Minibinder variants against a Mycolicibacterium DUF7572 family protein

The target is a DUF7572 family protein from Mycolicibacterium, and the sequence used here may cover only one domain of it.

Target sequence: EFMAKATERTDVDLSGWAPGTRMFSTDDDQHFVVDADLEDYGHLRVVRRSTVILYCTETAGVTDLIPDFEFDPGTSHEEAVRLAGFTLGA

Starting binder, a helical minibinder of 93 residues: GLTPLERLKQELAEAAKRLLDDVIDYIERQGLADNEDAKEHLRRFARRVKYFLIFLNVAGDATARSVREKFEKLQRIYREHMGKLEEIAREAA

The site on the target spans strands and loops. It includes acidic residues (Asp35, Asp37, Glu39 and Glu70), a mixed nonpolar and basic stretch from Tyr41 to Arg48, and a largely nonpolar surface made of Trp17, Leu54 and the loop from Ala60 to Pro67.

Every structure and outcome here is a computed view of the interface, not a laboratory measurement. Each variant makes an edit to the template, meaning the best binder so far, and is compared with it.

With p.Phe52Asp, predicted binding suffers greatly. Phe52, in helix 2, only grazes target Leu65, yet with aspartate there the binder cannot be placed reliably on the target. So slight a contact does not explain the loss. The ring may support the binder's own packing, where a charge would be costly.

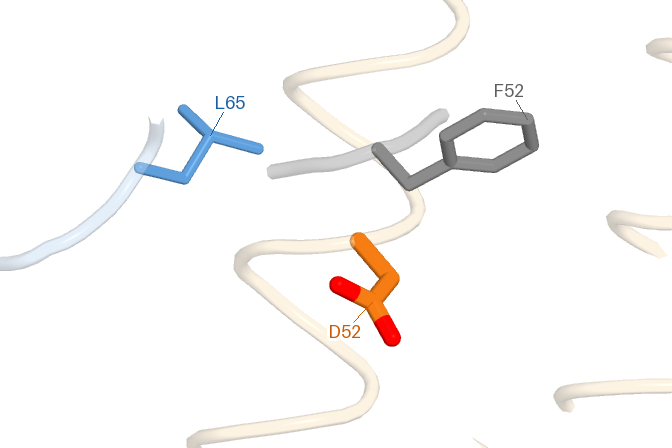
The edit p.Phe52Asp, with the old side chain in gray, the new one in orange and target Leu65 in blue. Here and below, any dashes link polar atoms that lie close in one sampled model; the text follows the consensus of the predictions, so the two can differ.

The sequence containing p.Ala64Leu is predicted to bind with about the same tightness as the template. Neither side chain at this helix 3 position keeps a contact with the target. Binder Phe52 settles against target Leu65, to no evident benefit, and the edit is not kept.

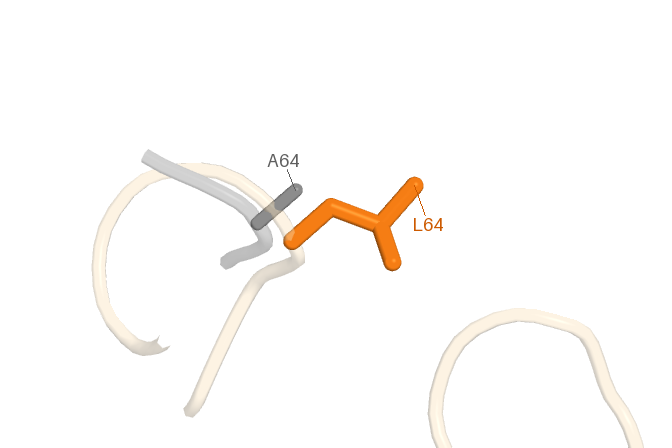
The edit p.Ala64Leu, with no target residue near enough to be drawn.

Provided p.Ala59Asn is present, the binder's hold on the target is expected to tighten. Alanine in this binder loop has no lasting partner, whereas asparagine lies against target Gly61 and Val62 and hydrogen bonds to the Val62 backbone. The amide probably anchors one loop to the other. Binder Ile24 and Phe52 also gain contacts with target His43 and Leu65, respectively. This variant becomes the template.

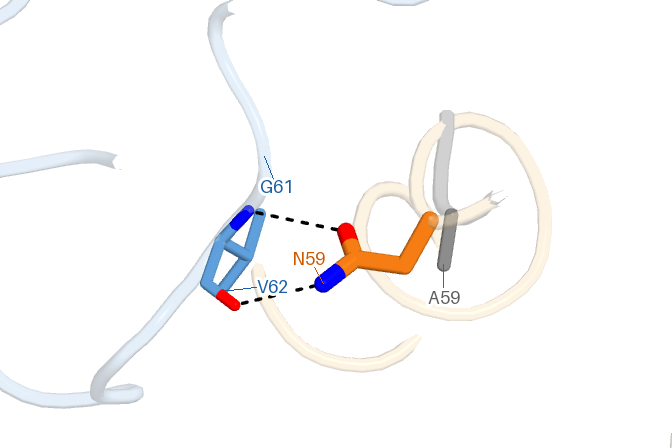
The edit p.Ala59Asn beside target Gly61 and Val62.

Following p.Ile54Lys, the binder is predicted to bind far less tightly than the template. Ile54, in helix 2, rests on target Trp17 and Val62, and lysine keeps only the Trp17 contact. A flexible, charged side chain seems a poor cover for this nonpolar patch.

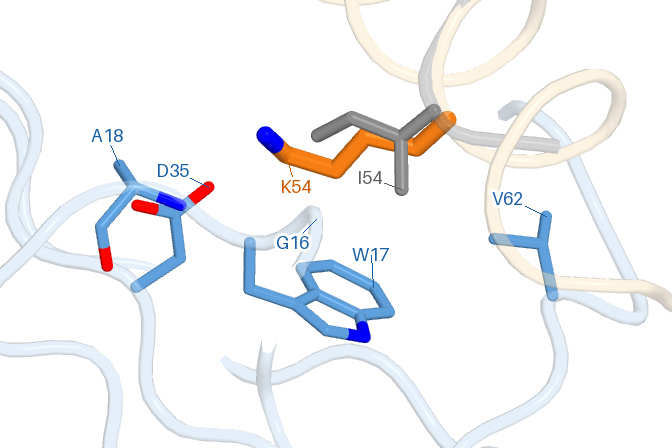
The edit p.Ile54Lys among target residues including Trp17, Asp35 and Val62.

The binder bearing p.Tyr51Arg is modelled as engaging the target far less tightly than the template does. Tyr51, in helix 2, nestles among target Trp17, Leu54, Leu65 and Pro67 and hydrogen bonds to target Asp35. With arginine, no dependable bound arrangement emerges. Although arginine could in principle pair with the aspartate, it presumably cannot replace the ring among these nonpolar neighbors.

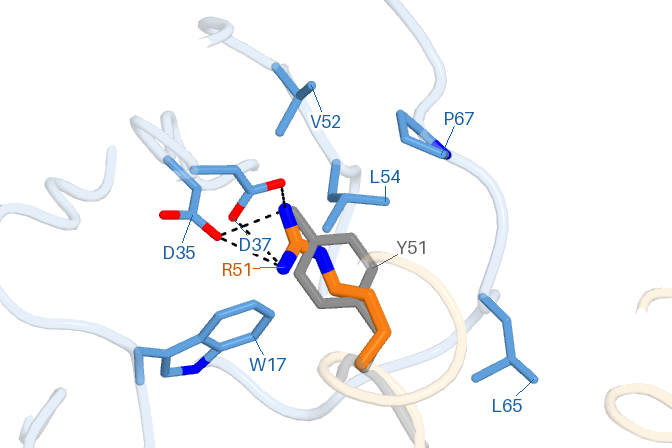
The edit p.Tyr51Arg among target residues including Trp17, Asp35, Leu54, Leu65 and Pro67.

In the case of p.Asn59Glu, computed binding suffers badly. Glutamate only brushes target Gly61 and Val62, and the backbone hydrogen bond disappears. It is longer than asparagine, charged and unable to donate a hydrogen bond, any of which could spoil the fit between the loops.

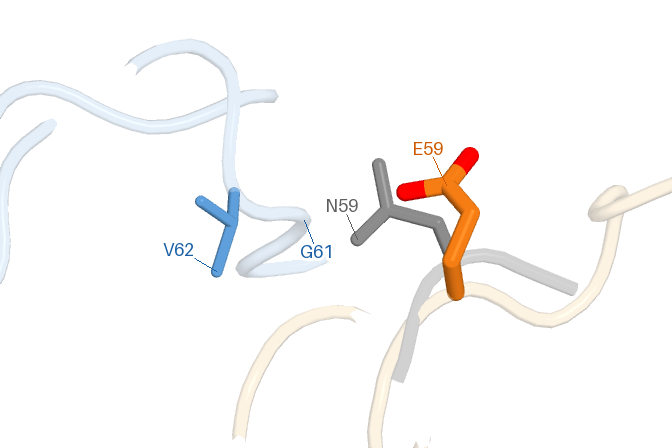
The edit p.Asn59Glu beside target Gly61 and Val62.

The sequence containing p.Ile54Tyr is predicted to bind much more loosely. Like lysine, tyrosine stays on target Trp17 but loses target Val62. Since two such different residues give the same result, the compact, branched shape of isoleucine is probably what lets it meet both partners.

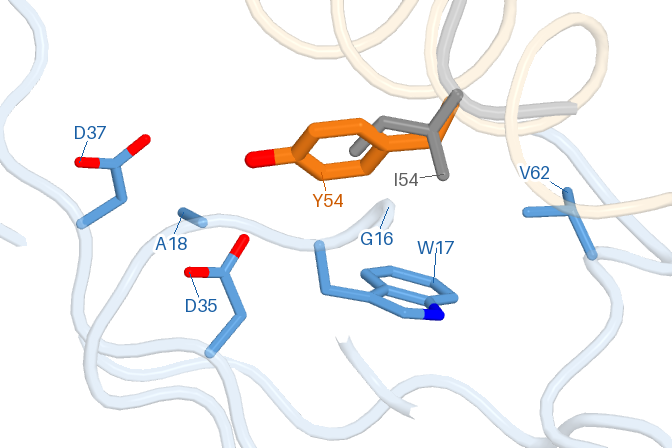
The edit p.Ile54Tyr among target residues including Trp17, Asp35 and Val62.

With p.Lys50Arg present, the binder's hold is expected to loosen. Lys50, in helix 2, forms salt bridges with target Asp35 and Asp37. Arginine trades Asp37 for target Glu39 and comes close to the positive charge of target Arg48, while binder Arg47 loses its own bridge to Glu39. Repulsion and competition for a partner may both contribute, even though the charge is conserved.

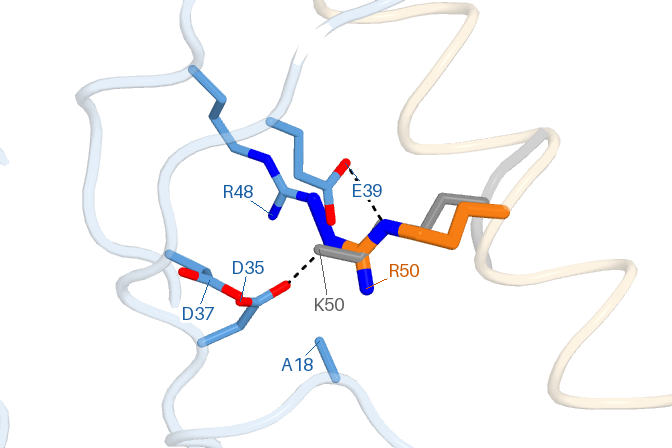
The edit p.Lys50Arg with target Ala18, Asp35, Asp37, Glu39 and Arg48.

Following p.Leu42Tyr, the binder is predicted to bind far more tightly than the template. Both side chains at this helix 2 position lie against target Tyr41 and Leu44, so the partners alone do not explain the gain. A broad aromatic ring plausibly covers them more fully. The edit joins p.Ala59Asn in the template.

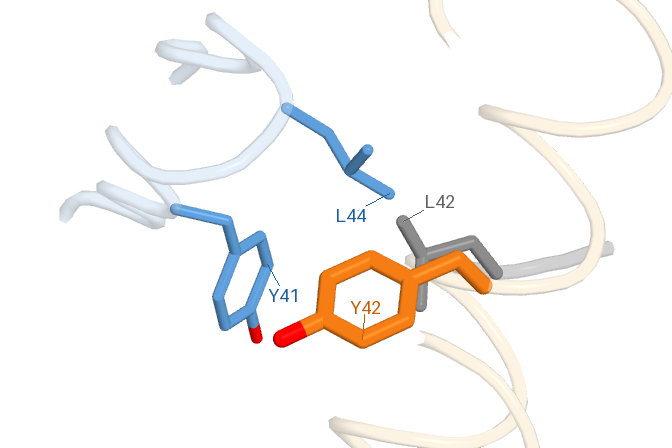
The edit p.Leu42Tyr beside target Tyr41 and Leu44.

The binder bearing p.Arg43Asp is computed to engage the target less tightly than the template does. Arg43, in helix 2, stretches along target Glu39, Tyr41, Val46 and the like-charged Arg48, with a salt bridge to Glu39 and a hydrogen bond to target Ser50. Aspartate replaces all this with a bridge to target Arg48. Binder Arg44 gains a bridge to target Glu70, but binder Ala46 and Arg47 lose target Tyr41 and Glu39, respectively. Relieving the repulsion apparently does not repay the lost network.

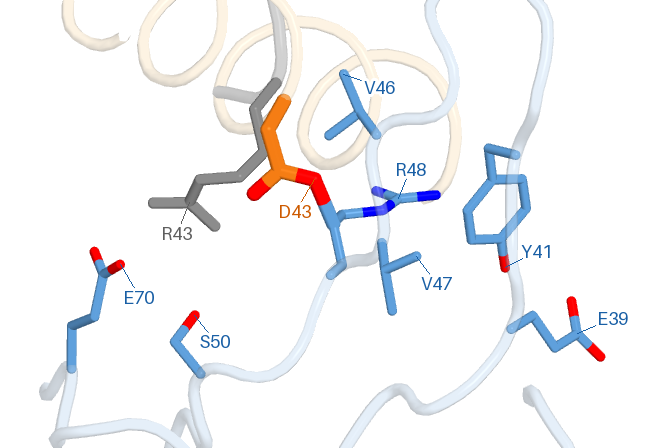
The edit p.Arg43Asp among target residues including Glu39, Tyr41, Val46, Arg48 and Ser50.

As for p.Arg43Lys, predicted binding suffers severely. Lysine still lies near target Arg48 and gains a backbone hydrogen bond with target Tyr41, but it gives up the Glu39 bridge, the Ser50 hydrogen bond and the Val46 contact on the target. Bridges from binder Asp34 to target Arg45 and from binder Arg47 to target Asp35 also go. The position seems to need arginine's broad guanidinium group, beyond positive charge alone.

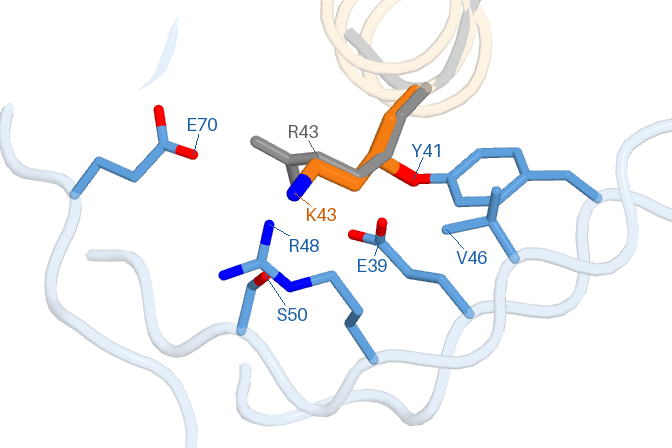
The edit p.Arg43Lys with target Glu39, Tyr41, Val46, Arg48, Ser50 and Glu70.

The sequence containing p.Tyr42Lys is modelled as binding much more loosely. The ring's contacts with target Tyr41 and Leu44 vanish, and lysine finds no stable partner. Some new packing appears elsewhere, but binder Asp34 and Arg43 lose their bridges to target Arg45 and Glu39. This suggests that nonpolar packing here also steadies the surrounding interface.

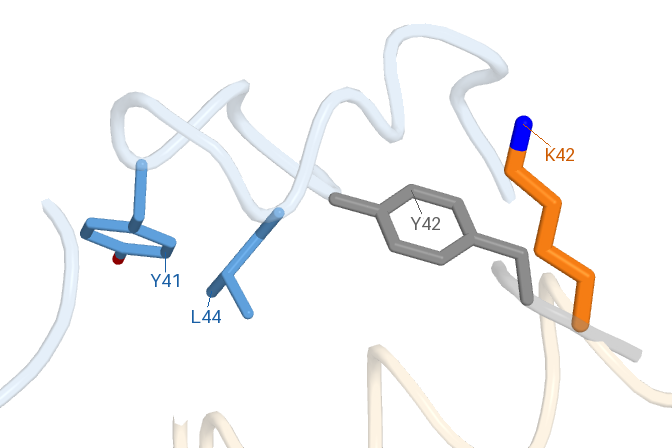
The edit p.Tyr42Lys beside target Tyr41 and Leu44.

When p.Tyr51Gln is present, the binder's hold is expected to loosen sharply. As with arginine here, the complex cannot be modelled with confidence. Glutamine can form hydrogen bonds but has no ring to lay against target Trp17, Leu54, Leu65 and Pro67, which again points to the value of tyrosine's aromatic bulk.

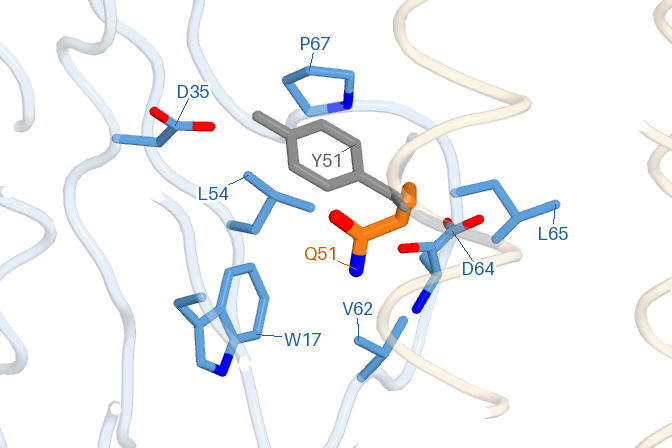
The p.Tyr51Gln variant laid onto the template's pose, with target residues including Trp17, Asp35, Leu54, Leu65 and Pro67.

After p.Lys39Leu, the binder is predicted to bind far less tightly than the template. Lys39, in helix 2, runs along target Leu44 and Val46, while leucine hardly reaches Leu44. The bridges from binder Asp34 and Arg43 to target Arg45 and Glu39 are lost again. Lysine's long hydrocarbon stem probably offers a reach that leucine lacks, despite leucine being more hydrophobic.

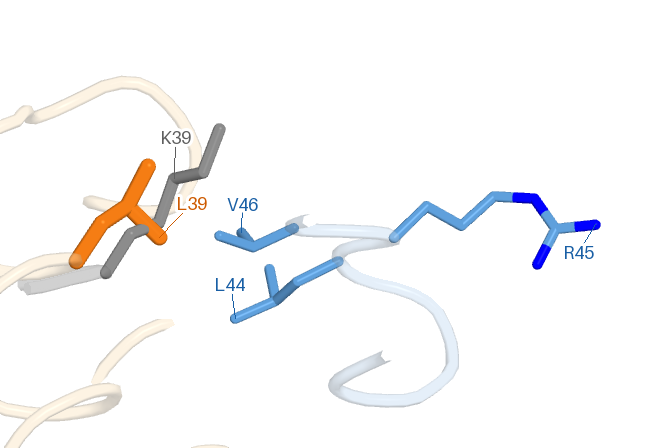
The edit p.Lys39Leu with target Leu44, Arg45 and Val46.

The binder bearing p.Glu28Leu is computed to engage the target less tightly than the template does. In the template, Glu28 of helix 1 only skims target His43, and leucine is just as marginal against target Leu44. Binder Arg47 gains a contact with target Pro67. These changes offer no clear reason for the decline.

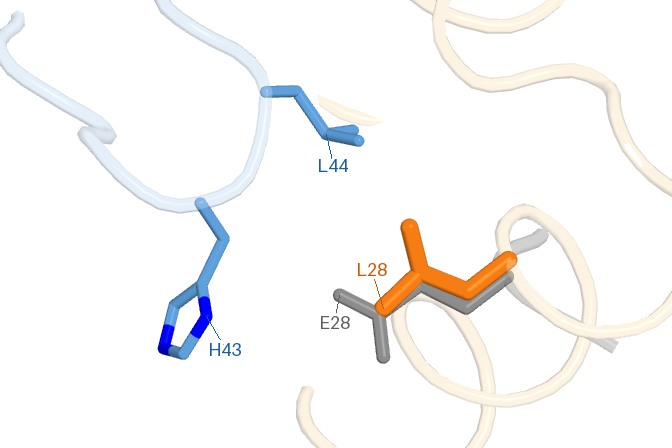
The edit p.Glu28Leu beside target His43 and Leu44.

With p.Tyr42Met, predicted binding suffers. Methionine keeps the contacts with target Tyr41 and Leu44, which may be why it costs less than lysine, but a flexible chain probably covers them less well than a ring. Elsewhere, binder Arg44 and Arg47 gain bridges to target Glu70, and Arg47 meets target Pro67 while leaving target Asp35.

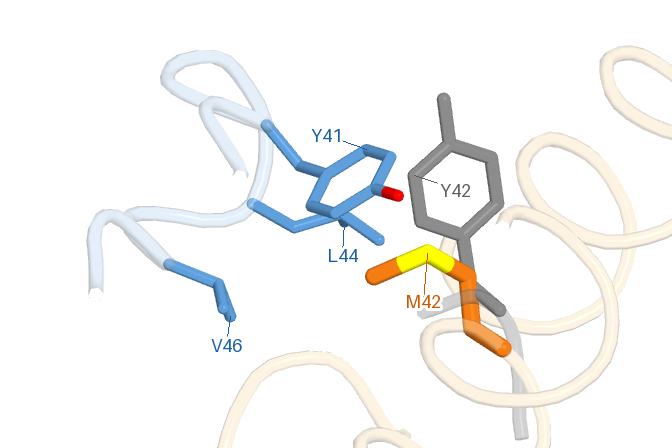
The edit p.Tyr42Met with target Tyr41, Leu44 and Val46.

The sequence containing p.Arg48Val is predicted to bind more tightly. The binder's Arg48, in helix 2, leans on target Ile66, whereas valine sits against target Leu65. Binder Arg44 and Arg47 both gain bridges to target Glu70, Arg47 exchanges target Asp35 and Val52 for Pro67, and binder Leu74 leaves target Leu65. A small nonpolar residue likely suits this hydrophobic loop. The Glu70 bridges also appear with p.Tyr42Met, so they do not guarantee a gain. This variant becomes the template.

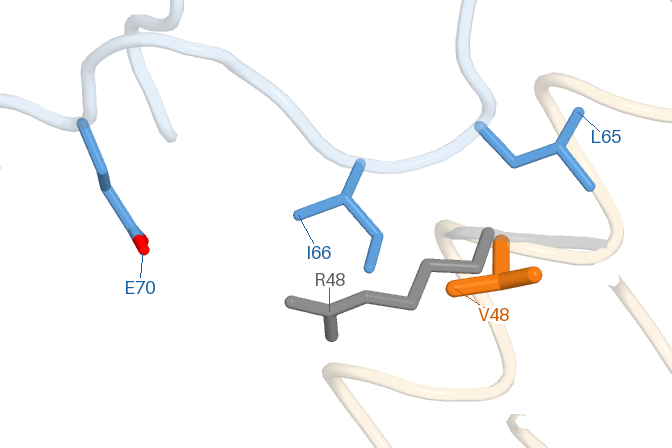
The edit p.Arg48Val with target Leu65, Ile66 and Glu70.

Following p.Arg44Lys, the binder is expected to bind about as tightly as the template. Either residue at this helix 2 position forms a salt bridge with target Glu70, so the form of the positive charge seems to matter little. The template keeps arginine.

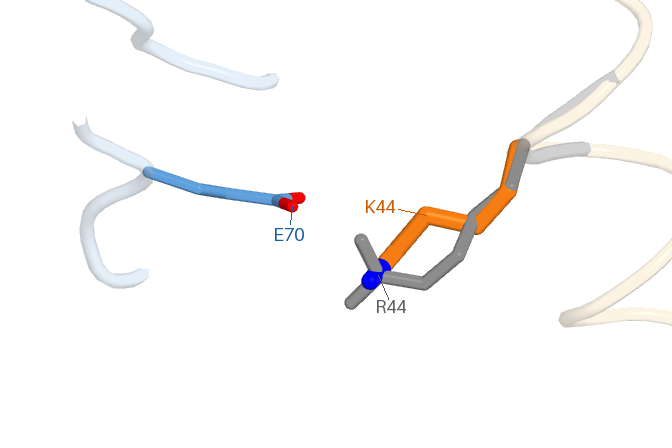
The edit p.Arg44Lys beside target Glu70.

The binder bearing p.Asp34Ala is modelled as engaging the target less tightly than the template does. Asp34, in a binder loop, pairs with target Arg45, and alanine makes no lasting contact. Loss of that salt bridge is the likely cause, and a new one between binder Lys50 and target Asp37 does not appear to make up for it.

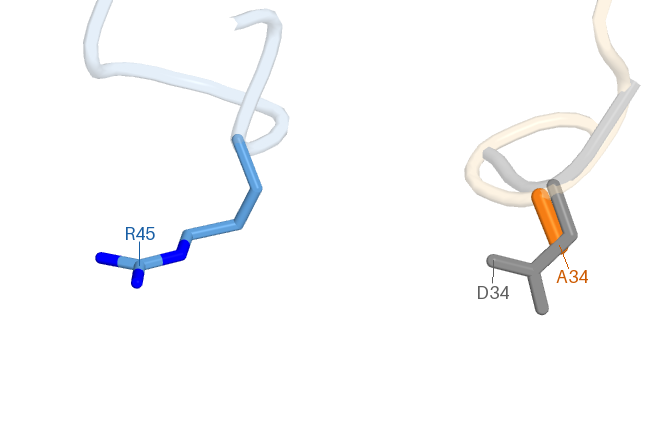
The edit p.Asp34Ala beside target Arg45.

The best design overall carries p.Leu42Tyr/p.Arg48Val/p.Ala59Asn. It is predicted to bind far more tightly than the starting binder, and its interface is modelled with confidence.

Final sequence: GLTPLERLKQELAEAAKRLLDDVIDYIERQGLADNEDAKEHYRRFARVVKYFLIFLNVNGDATARSVREKFEKLQRIYREHMGKLEEIAREAA

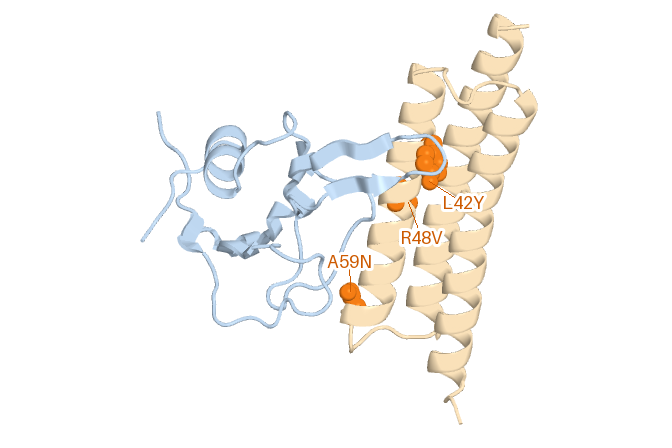
The whole final complex, with the target in pale blue, the binder in pale orange and the side chains that differ from the start as orange spheres.

The predictions favor a binder whose second helix carries most of the interface, anchored by two aromatic residues. Binder Tyr42 covers target Tyr41, Leu44 and Val46, and is preferred to leucine, methionine or lysine. Binder Tyr51 sits among target Trp17, Leu54, Leu65 and Pro67 while hydrogen bonding to target Asp35. Around it, the favored binder residues are nonpolar: a small Val48, a branched Ile54 and an aromatic Phe52. Just past the helix, binder Asn59 supplies a neutral amide for the backbone of target Val62.

The predictions also favor basic residues opposite the target's acids, with shape often counting as well as charge. On the binder, that means arginine at 43, lysine at 50 and either at 44, alongside Arg47, which bridges target Glu39 and Glu70 but is not itself varied. The long stem of binder Lys39 suits target Val46, and the acid of binder Asp34 suits target Arg45. The edits to avoid are those that put a charge at binder position 42, 52, 54 or 59, remove the ring at 51, add one at 54, or replace Glu28, Asp34 or Lys39 with a nonpolar residue that makes little contact with the target.